The target is the VRR-NUC domain-containing protein from Bacillota, and the binder is a nanobody, numbered sequentially from its first residue.

Target sequence: MLEKDIEQKLKVSLERMGCLVMKFVSPGNSGVPDRLVFIPGGRLLLVELKRPGKKLRPLQKVWKRKFEALGFMHFVVDCDEDILALTRVVQKIRGDNA

Starting nanobody, the first parent sequence: EVQLAESGGGLVEPGGSLRLSCAASGRSFTIFIMGWGRQAPGKQRELVATIQRGRHTNYVDSVKGRFTISRDNAKNTVYLQMNSLKPEDTAVYYCNALGTDDDGRMKDSWGQGTQVTVSS

In silico complex, binder last:
Amino acid sequence: MLEKDIEQKLKVSLERMGCLVMKFVSPGNSGVPDRLVFIPGGRLLLVELKRPGKKLRPLQKVWKRKFEALGFMHFVVDCDEDILALTRVVQKIRGDNA
Amino acid sequence: EVQLAESGGGLVEPGGSLRLSCAASGRSFTIFIMGWGRQAPGKQRELVATIQRGRHTNYVDSVKGRFTISRDNAKNTVYLQMNSLKPEDTAVYYCNALGTDDDGRMKDSWGQGTQVTVSS
């Protein structure tokens, strides 16, 4: 499975839930997470897309820790199971049938 | 791996109160959402309250106004204050924690449960 396929599946799945899924680009800040996910109700989380089995690079871990210290949620997505789990996280954040 | 330890269950009369506690422990794990689920006899487990790291809360309608969830982020501990208890609140209450490890791998964990019984 290509990273591009995972990216498209993630985008489609979360947009059906009312989210916006946008590429995160920060010139001068190498290693920032790949995607911002904007969730109805004013919440945001960060997603790093990986090819199956690939781990976070050291600089990506630094950014993960920085965003988490600010209280933002950060997830790695590399398969269909991760996408499904992330949709459940979004449901919990939105408060759907909690 | 995340380990969850619940306490505070017991027997109480209708209209009474109980306070549940749950501490989460585990190395290299960041917890974002904590919560409480319950399972009554013969029913599926349902989440009844959740609280995010930023303190945003969600409740199912059947407990709104009666239950209050709170958390101590420094201790990774979540609390459920249950007031105005009714017989239909009788269930095993399970602590829930959602978080990620240093590699960003998601883990959604449940505790072993604590019994709450509301009866005359």

All structures here are computed models, and whether a mutation improves, harms or preserves binding is likewise a computational judgment, not a laboratory measurement.

### Design 1: R53N and D103E

R53N, in the second binding loop (CDR2), and D103E, in the third (CDR3), are together predicted to strengthen binding. In the starting model, R53 only grazes the target's E68, and N53 does little more at the target's G71. D103 forms a salt bridge with the target's K61. E103 keeps that bridge, adds a side-chain H-bond to the backbone of L56 and lies against K55. The longer acidic side chain probably reaches more of this lysine-rich patch, though the two mutations are not separated. Both are carried forward into the parent sequence.

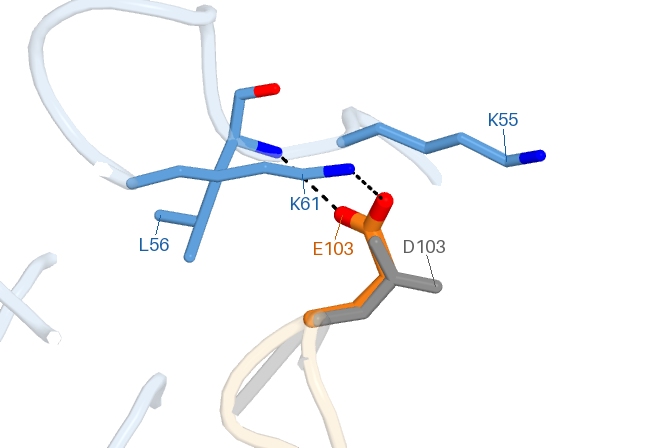
D103E beside the target's K55, L56 and K61, with the old side chain in gray, the new one in orange and the target's residues in blue. In every panel, a dashed line is a polar contact in that particular model; the discussion ignores those that don't recur across predictions.

### Design 2: F32Y

F32Y, in the first binding loop (CDR1), is predicted to weaken binding. In the parent sequence, F32 lies against the target's E68, M73, H74 and F75. Y32 holds no steady contact with any of them, and neighboring T30 loses its contacts with E68, including an H-bond. D108 in CDR3 also loses its salt bridge with the target's K92. The added hydroxyl may sit poorly in this largely nonpolar setting, at least with the surrounding loops as they are. The parent sequence keeps F32.

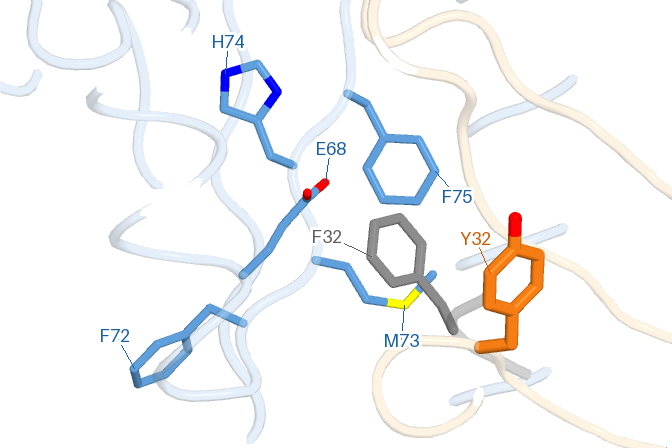
F32Y near the target's E68, F72, M73, H74 and F75.

### Design 3: N58T and R105K

N58T in CDR2, combined with R105K in CDR3, is predicted to leave binding about the same. N58 makes a side-chain H-bond to the backbone of the target's K92 and touches G95; T58 retains only the G95 contact. R105 bridges two target acids, D78 and D82. K105 preserves both salt bridges and also touches V76. Keeping the positive charge opposite two acids probably matters more than which basic residue supplies it. With no gain predicted, the parent sequence is unchanged.

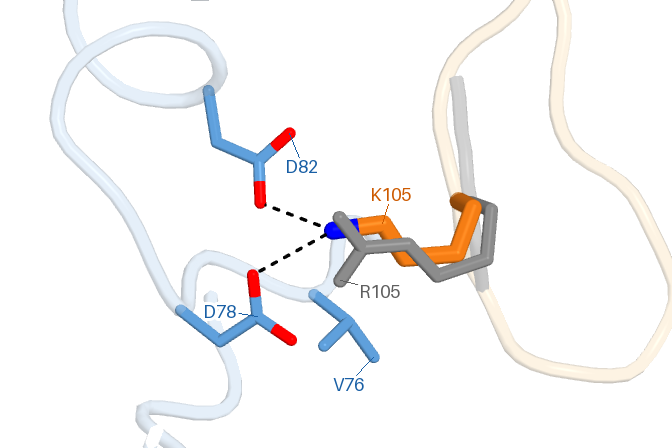
R105K facing the target's V76, D78 and D82.

### Design 4: I33G and D108E

I33G in CDR1, paired with D108E in CDR3, is predicted to destabilize the complex severely. I33 rests against the target's M73 and K92, while G33 has no side chain to replace those contacts. D108 forms a salt bridge with K92 in the parent sequence, yet E108 makes no steady contact despite carrying the same charge. Q52 also loses its H-bonds to the target's R43 and to the backbone of I93. Lost nonpolar contact at position 33 is a likely contributor, but the pair cannot be untangled. Neither mutation is kept.

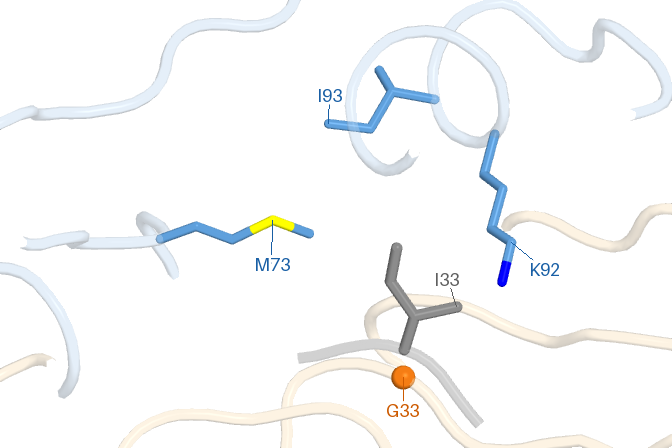
I33G near the target's M73, K92 and I93.

### Design 5: D101T and G104S

D101T and G104S, both in CDR3, underperform the parent sequence in silico. Position 101 uses its backbone to H-bond the target's K64, and T101 still does so. G104 pairs backbone to backbone with V76 on a target strand. S104 keeps that pairing and gains contacts with K64, H74, F75 and V76, while T30 loses its H-bond to E68. More contacts do not translate into better predicted binding, and the contact list does not explain why. The parent sequence retains D101 and G104.

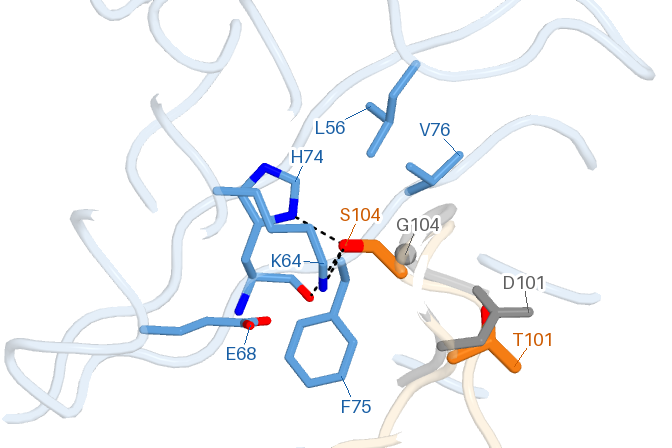
D101T and G104S near the target's L56, K64, E68, H74, F75 and V76.

### Design 6: N58L

N58L, in CDR2, is predicted to preserve binding at about the parent's level. L58 still touches the target's G95 but gives up the side-chain H-bond to the backbone of K92. Nearby, Q52 loses its H-bond to the backbone of I93. The new nonpolar contact surface may offset the lost polar contacts. Since the result is roughly level, N58 stays in the parent sequence.

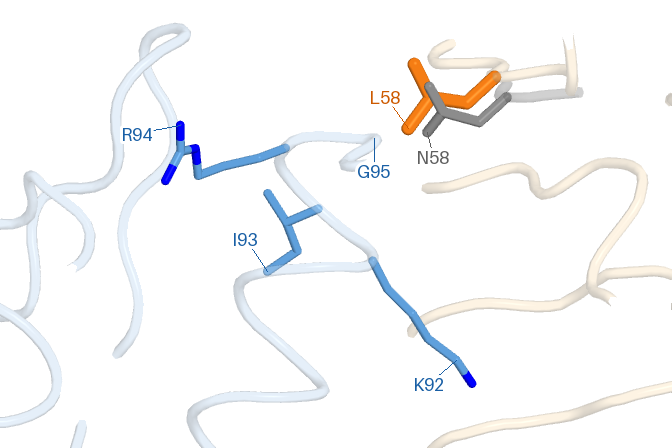
N58L near the target's K92, I93, R94 and G95.

### Design 7: L98Y

L98Y, in CDR3, is predicted to diminish binding. L98 sits against V89, on a helix of the target. Y98 keeps that contact and adds one with F75, so the problem is not an absence of touching residues. A plausible reason is size: the bulkier aromatic ring may fit less comfortably than leucine. The parent sequence goes on with L98.

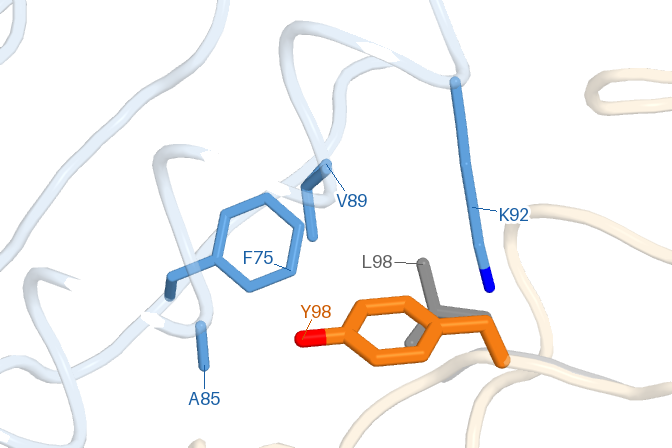
L98Y near the target's F75, A85, V89 and K92.

### Design 8: L98W

L98W, at the same CDR3 position, also underperforms the parent sequence in silico. W98 stays against the target's V89 and reaches K92 as well, again gaining a contact without a predicted benefit. Tryptophan is larger still than tyrosine, so excess bulk remains a reasonable inference. L98 is retained.

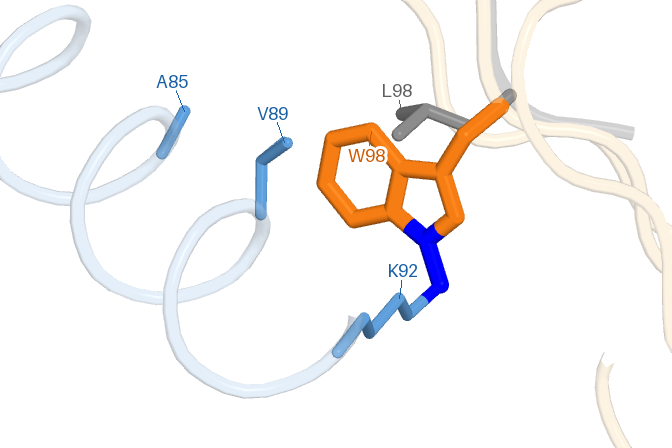
L98W near the target's A85, V89 and K92.

### Design 9: G104L

G104L, in CDR3, is predicted to weaken binding greatly. The backbone pairing with the target's V76 survives, and L104 spreads over L56, K64, H74 and V76. Meanwhile, D101 loses its backbone H-bond to K64. The large side chain probably disturbs how this stretch of CDR3 settles, outweighing its added nonpolar contacts. The parent sequence keeps glycine here.

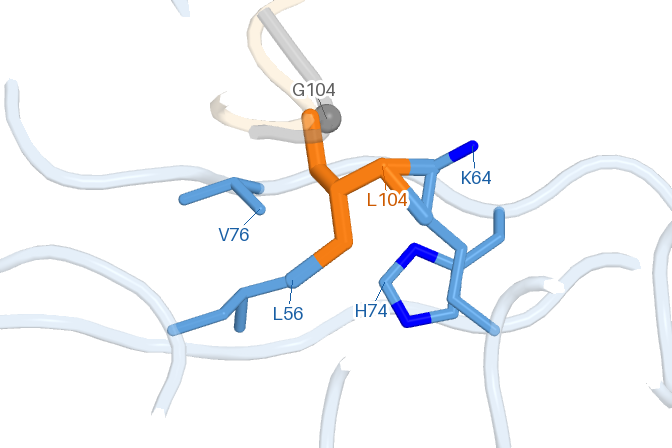
G104L near the target's L56, K64, H74 and V76.

### Design 10: T100S and G104Q

T100S and G104Q, two more CDR3 mutations, are together predicted to diminish binding by a large margin. In the parent sequence, T100 touches the target's F75 and G104 pairs with the backbone of V76. The model of the double mutant does not settle on a trustworthy arrangement, so its individual contacts cannot be read. Glutamine's bulk at position 104 is a possible cause, but T100S changes at the same time. Both mutations are dropped.

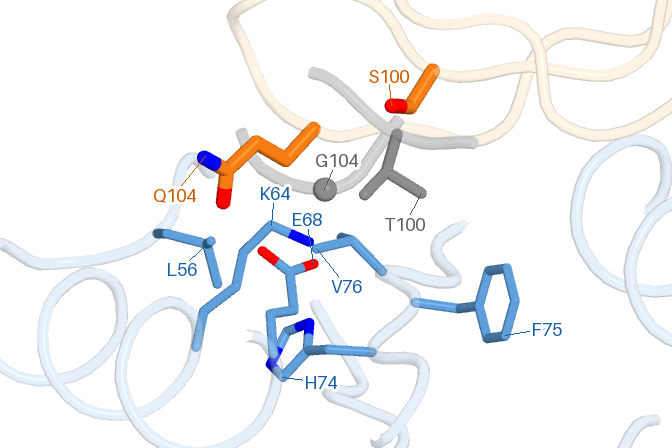
T100S and G104Q near the target's L56, K64, E68, H74, F75 and V76.

### Design 11: L98G

L98G, in CDR3, is predicted to destabilize the complex. G98 loses the contact with the target's V89. In CDR2, Q52 gives up its H-bond to the backbone of I93, and N58 its H-bond to the backbone of K92. Removing the nonpolar side chain probably leaves V89 poorly covered. L98 therefore remains in the parent sequence.

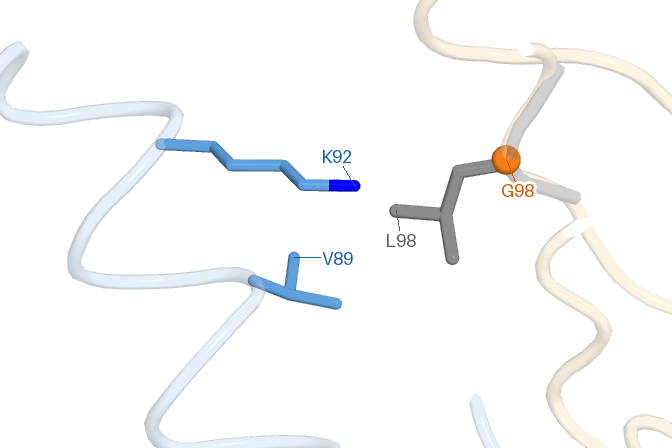
L98G near the target's V89 and K92.

### Design 12: G104V

G104V, in CDR3, falls far below the parent sequence in predicted binding. G104 begins with its backbone paired to the target's V76, but the model with V104 gives no reliable placement from which to judge contacts. As a single mutation, it shows that a change at 104 alone can carry a large predicted cost. Valine's added bulk is the simplest explanation. Glycine stays.

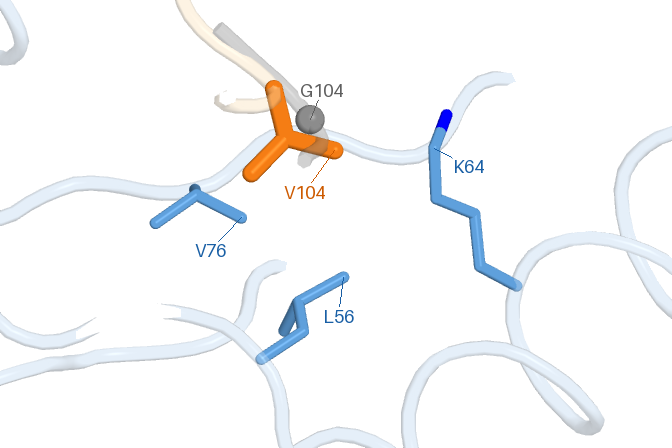
G104V near the target's L56, K64 and V76.

### Design 13: Q52E and H56Y

Q52E and H56Y, both in CDR2, are together predicted to boost binding. Q52 H-bonds to the target's R43 and to the backbone of I93. E52 gives up the I93 contacts but forms a salt bridge with R43 and touches M73. H56 only grazes R43 and I93, whereas Y56 lies firmly against R43. An acid and an aromatic ring both suit a positively charged arginine, although their separate shares are unknown. The parent sequence now carries E52 and Y56.

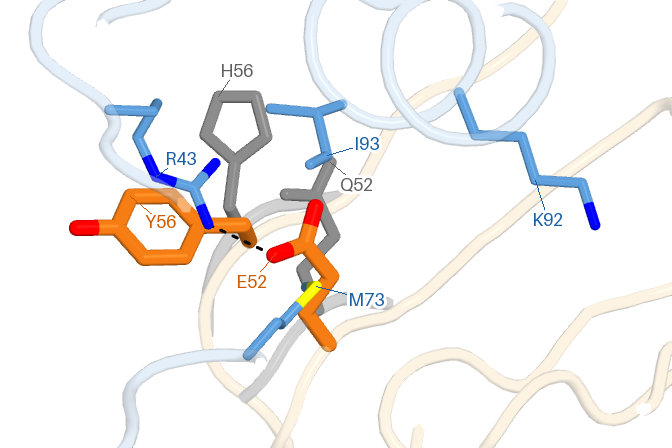
Q52E and H56Y near the target's R43, M73, K92 and I93.

### Design 14: I33H

I33H, in CDR1, is predicted to weaken binding. H33 still touches the target's M73 but loses K92. L47, a framework residue, also loses its contact with K92, and N58 loses its H-bond to that residue's backbone. T100 gains an H-bond to E68, which does not make up the difference. The more polar histidine is probably less at home here than isoleucine, and I33 is kept.

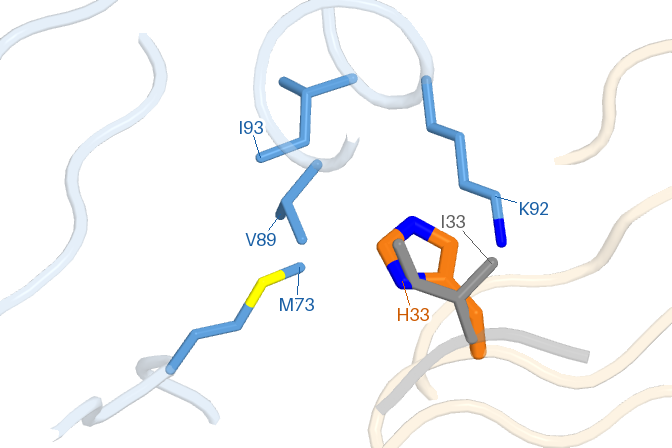
I33H near the target's M73, V89, K92 and I93.

### Design 15: I33D and E52W

I33D in CDR1, with E52W in CDR2, underperforms in silico. D33 forms a salt bridge with the target's R43, taking over the role of E52, while W52 lies against the same arginine. In exchange, I33's contacts with M73 and K92 disappear, Y56 leaves R43, and N58 loses K92 and G95. Moving the charge probably does not repay the lost nonpolar contact, though the two mutations are not isolated. The parent sequence retains I33 and E52.

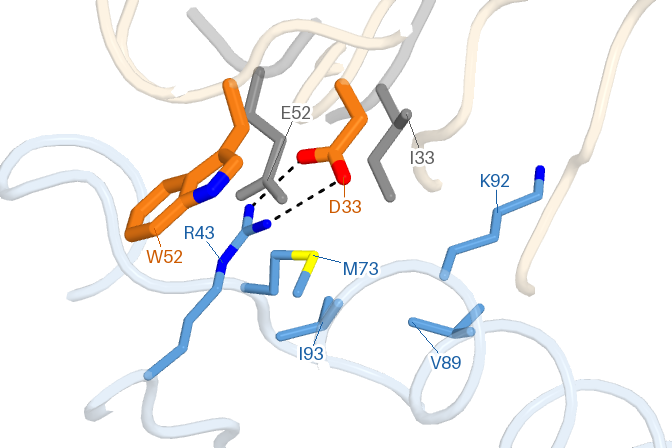
I33D and E52W near the target's R43, M73, V89, K92 and I93.

### Design 16: N96S

N96S, in CDR3, is predicted to leave binding essentially unchanged. N96 H-bonds to the target's K92, and the shorter S96 makes no steady contact. Other binder residues, including D108, still engage K92, which may be why this H-bond appears dispensable. The parent sequence continues with N96.

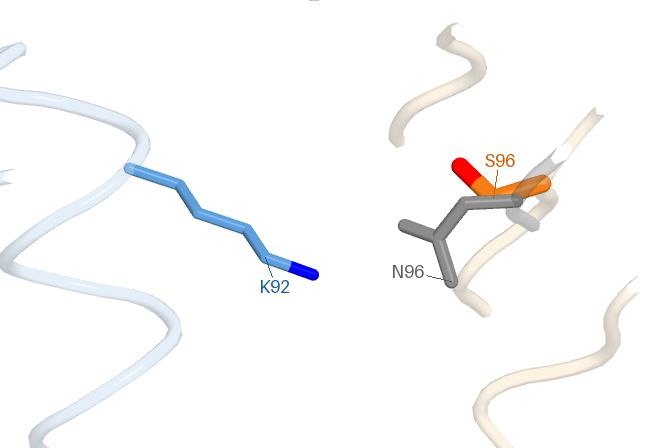
N96S near the target's K92.

### Design 17: F32Y

F32Y, in CDR1, returns in a parent sequence that now has E52 and Y56, and it is predicted to stabilize the complex. F32 touches the target's E68, M73 and F75. Y32 keeps all three, adds H74, and makes H-bonds to E68 and to the backbone of H74. T100 also gains an H-bond to K64, while R105 and M106 each lose a minor contact. Here the hydroxyl probably finds polar partners that it lacked in the earlier model. Y32 joins the parent sequence.

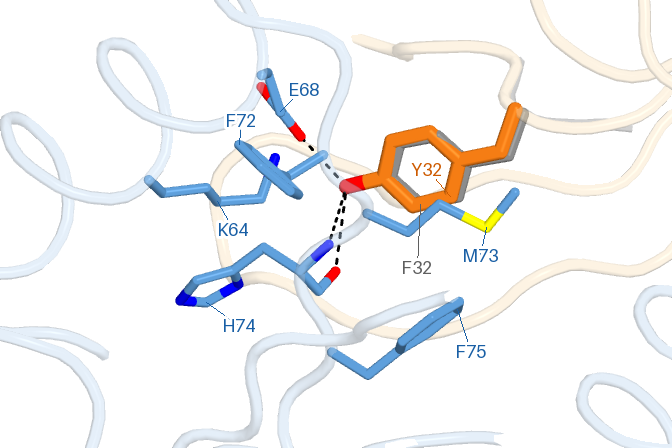
F32Y near the target's K64, E68, F72, M73, H74 and F75.

### Design 18: I31N

I31N, in CDR1, is predicted to weaken binding greatly. I31 itself has no steady contact with the target, and N31 gains one with E68. But T30 and Y32 both lose their contacts with E68, including the H-bond from Y32. Swapping a nonpolar residue for a polar one may upset the loop that positions these neighbors. I31 stays.

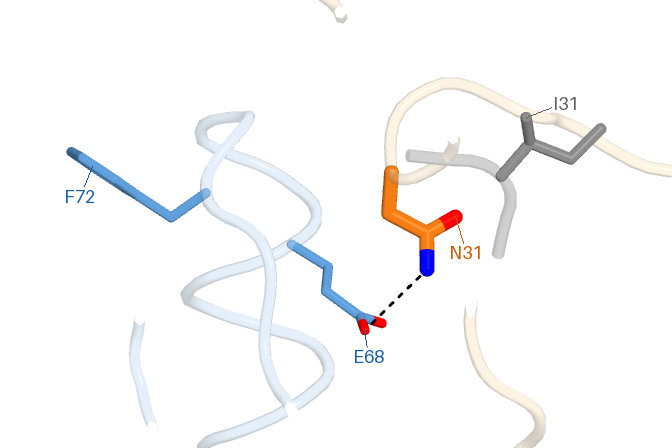
I31N near the target's E68 and F72, with the old binder laid onto the new pose.

### The best design

The best design is the one that brings in F32Y on top of R53N, D103E, Q52E and H56Y. It is predicted to bind far more strongly than the starting nanobody, and its modelled interface is confident.

Final nanobody sequence: EVQLAESGGGLVEPGGSLRLSCAASGRSFTIYIMGWGRQAPGKQRELVATIENGRYTNYVDSVKGRFTISRDNAKNTVYLQMNSLKPEDTAVYYCNALGTDDEGRMKDSWGQGTQVTVSS

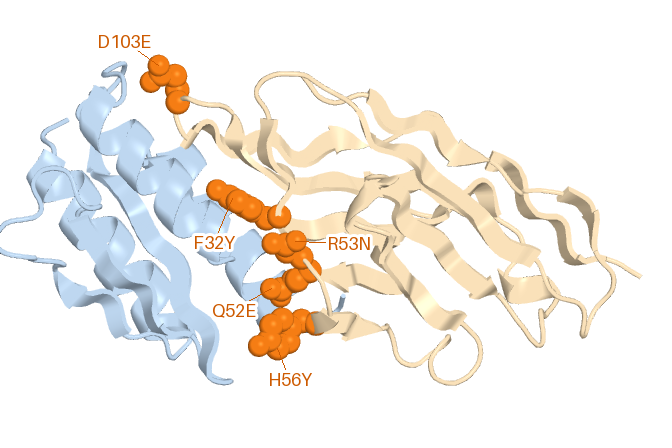
The whole final complex, with the target in pale blue, the binder in pale orange and the side chains that differ from the start as orange spheres.

### What this target wants from a binder

The predictions favor matching charge to charge around a nonpolar center. Acids suit the target's basic residues: E103 at K61, E52 at R43 and D108 at K92. The gains at 103 and 52 each arrive with a second mutation, so their individual value stays uncertain. Opposite the target's D78 and D82, position 105 favors a positive charge; lysine seems tolerable there, judged only alongside N58T.

Nonpolar side chains of the right size matter as well. I33 covers M73 and K92, and glycine, histidine and aspartate all do worse there, although only histidine is tried alone. L98 suits V89 better than glycine, tyrosine or tryptophan, so both too little and too much side chain look costly.

Position 104 favors glycine, whose backbone pairs with V76. Leucine and valine each carry a large predicted penalty alone; serine and glutamine also fare badly, but in combinations. Extra contacts at this position are no guarantee of improvement.

Aromatic residues help at 32 and perhaps at 56. Tyrosine at 32 is favored only once E52 and Y56 are present, which makes it worth retesting a mutation when its surroundings change. Position 31 shows that a residue without direct contact can still matter.

Positions 58 and 96 look more forgiving: losing their H-bonds to K92 changes little in the predictions. What the predictions advise against is bulk at 104, polar or missing side chains at 33, and counting contacts as if each one were a gain.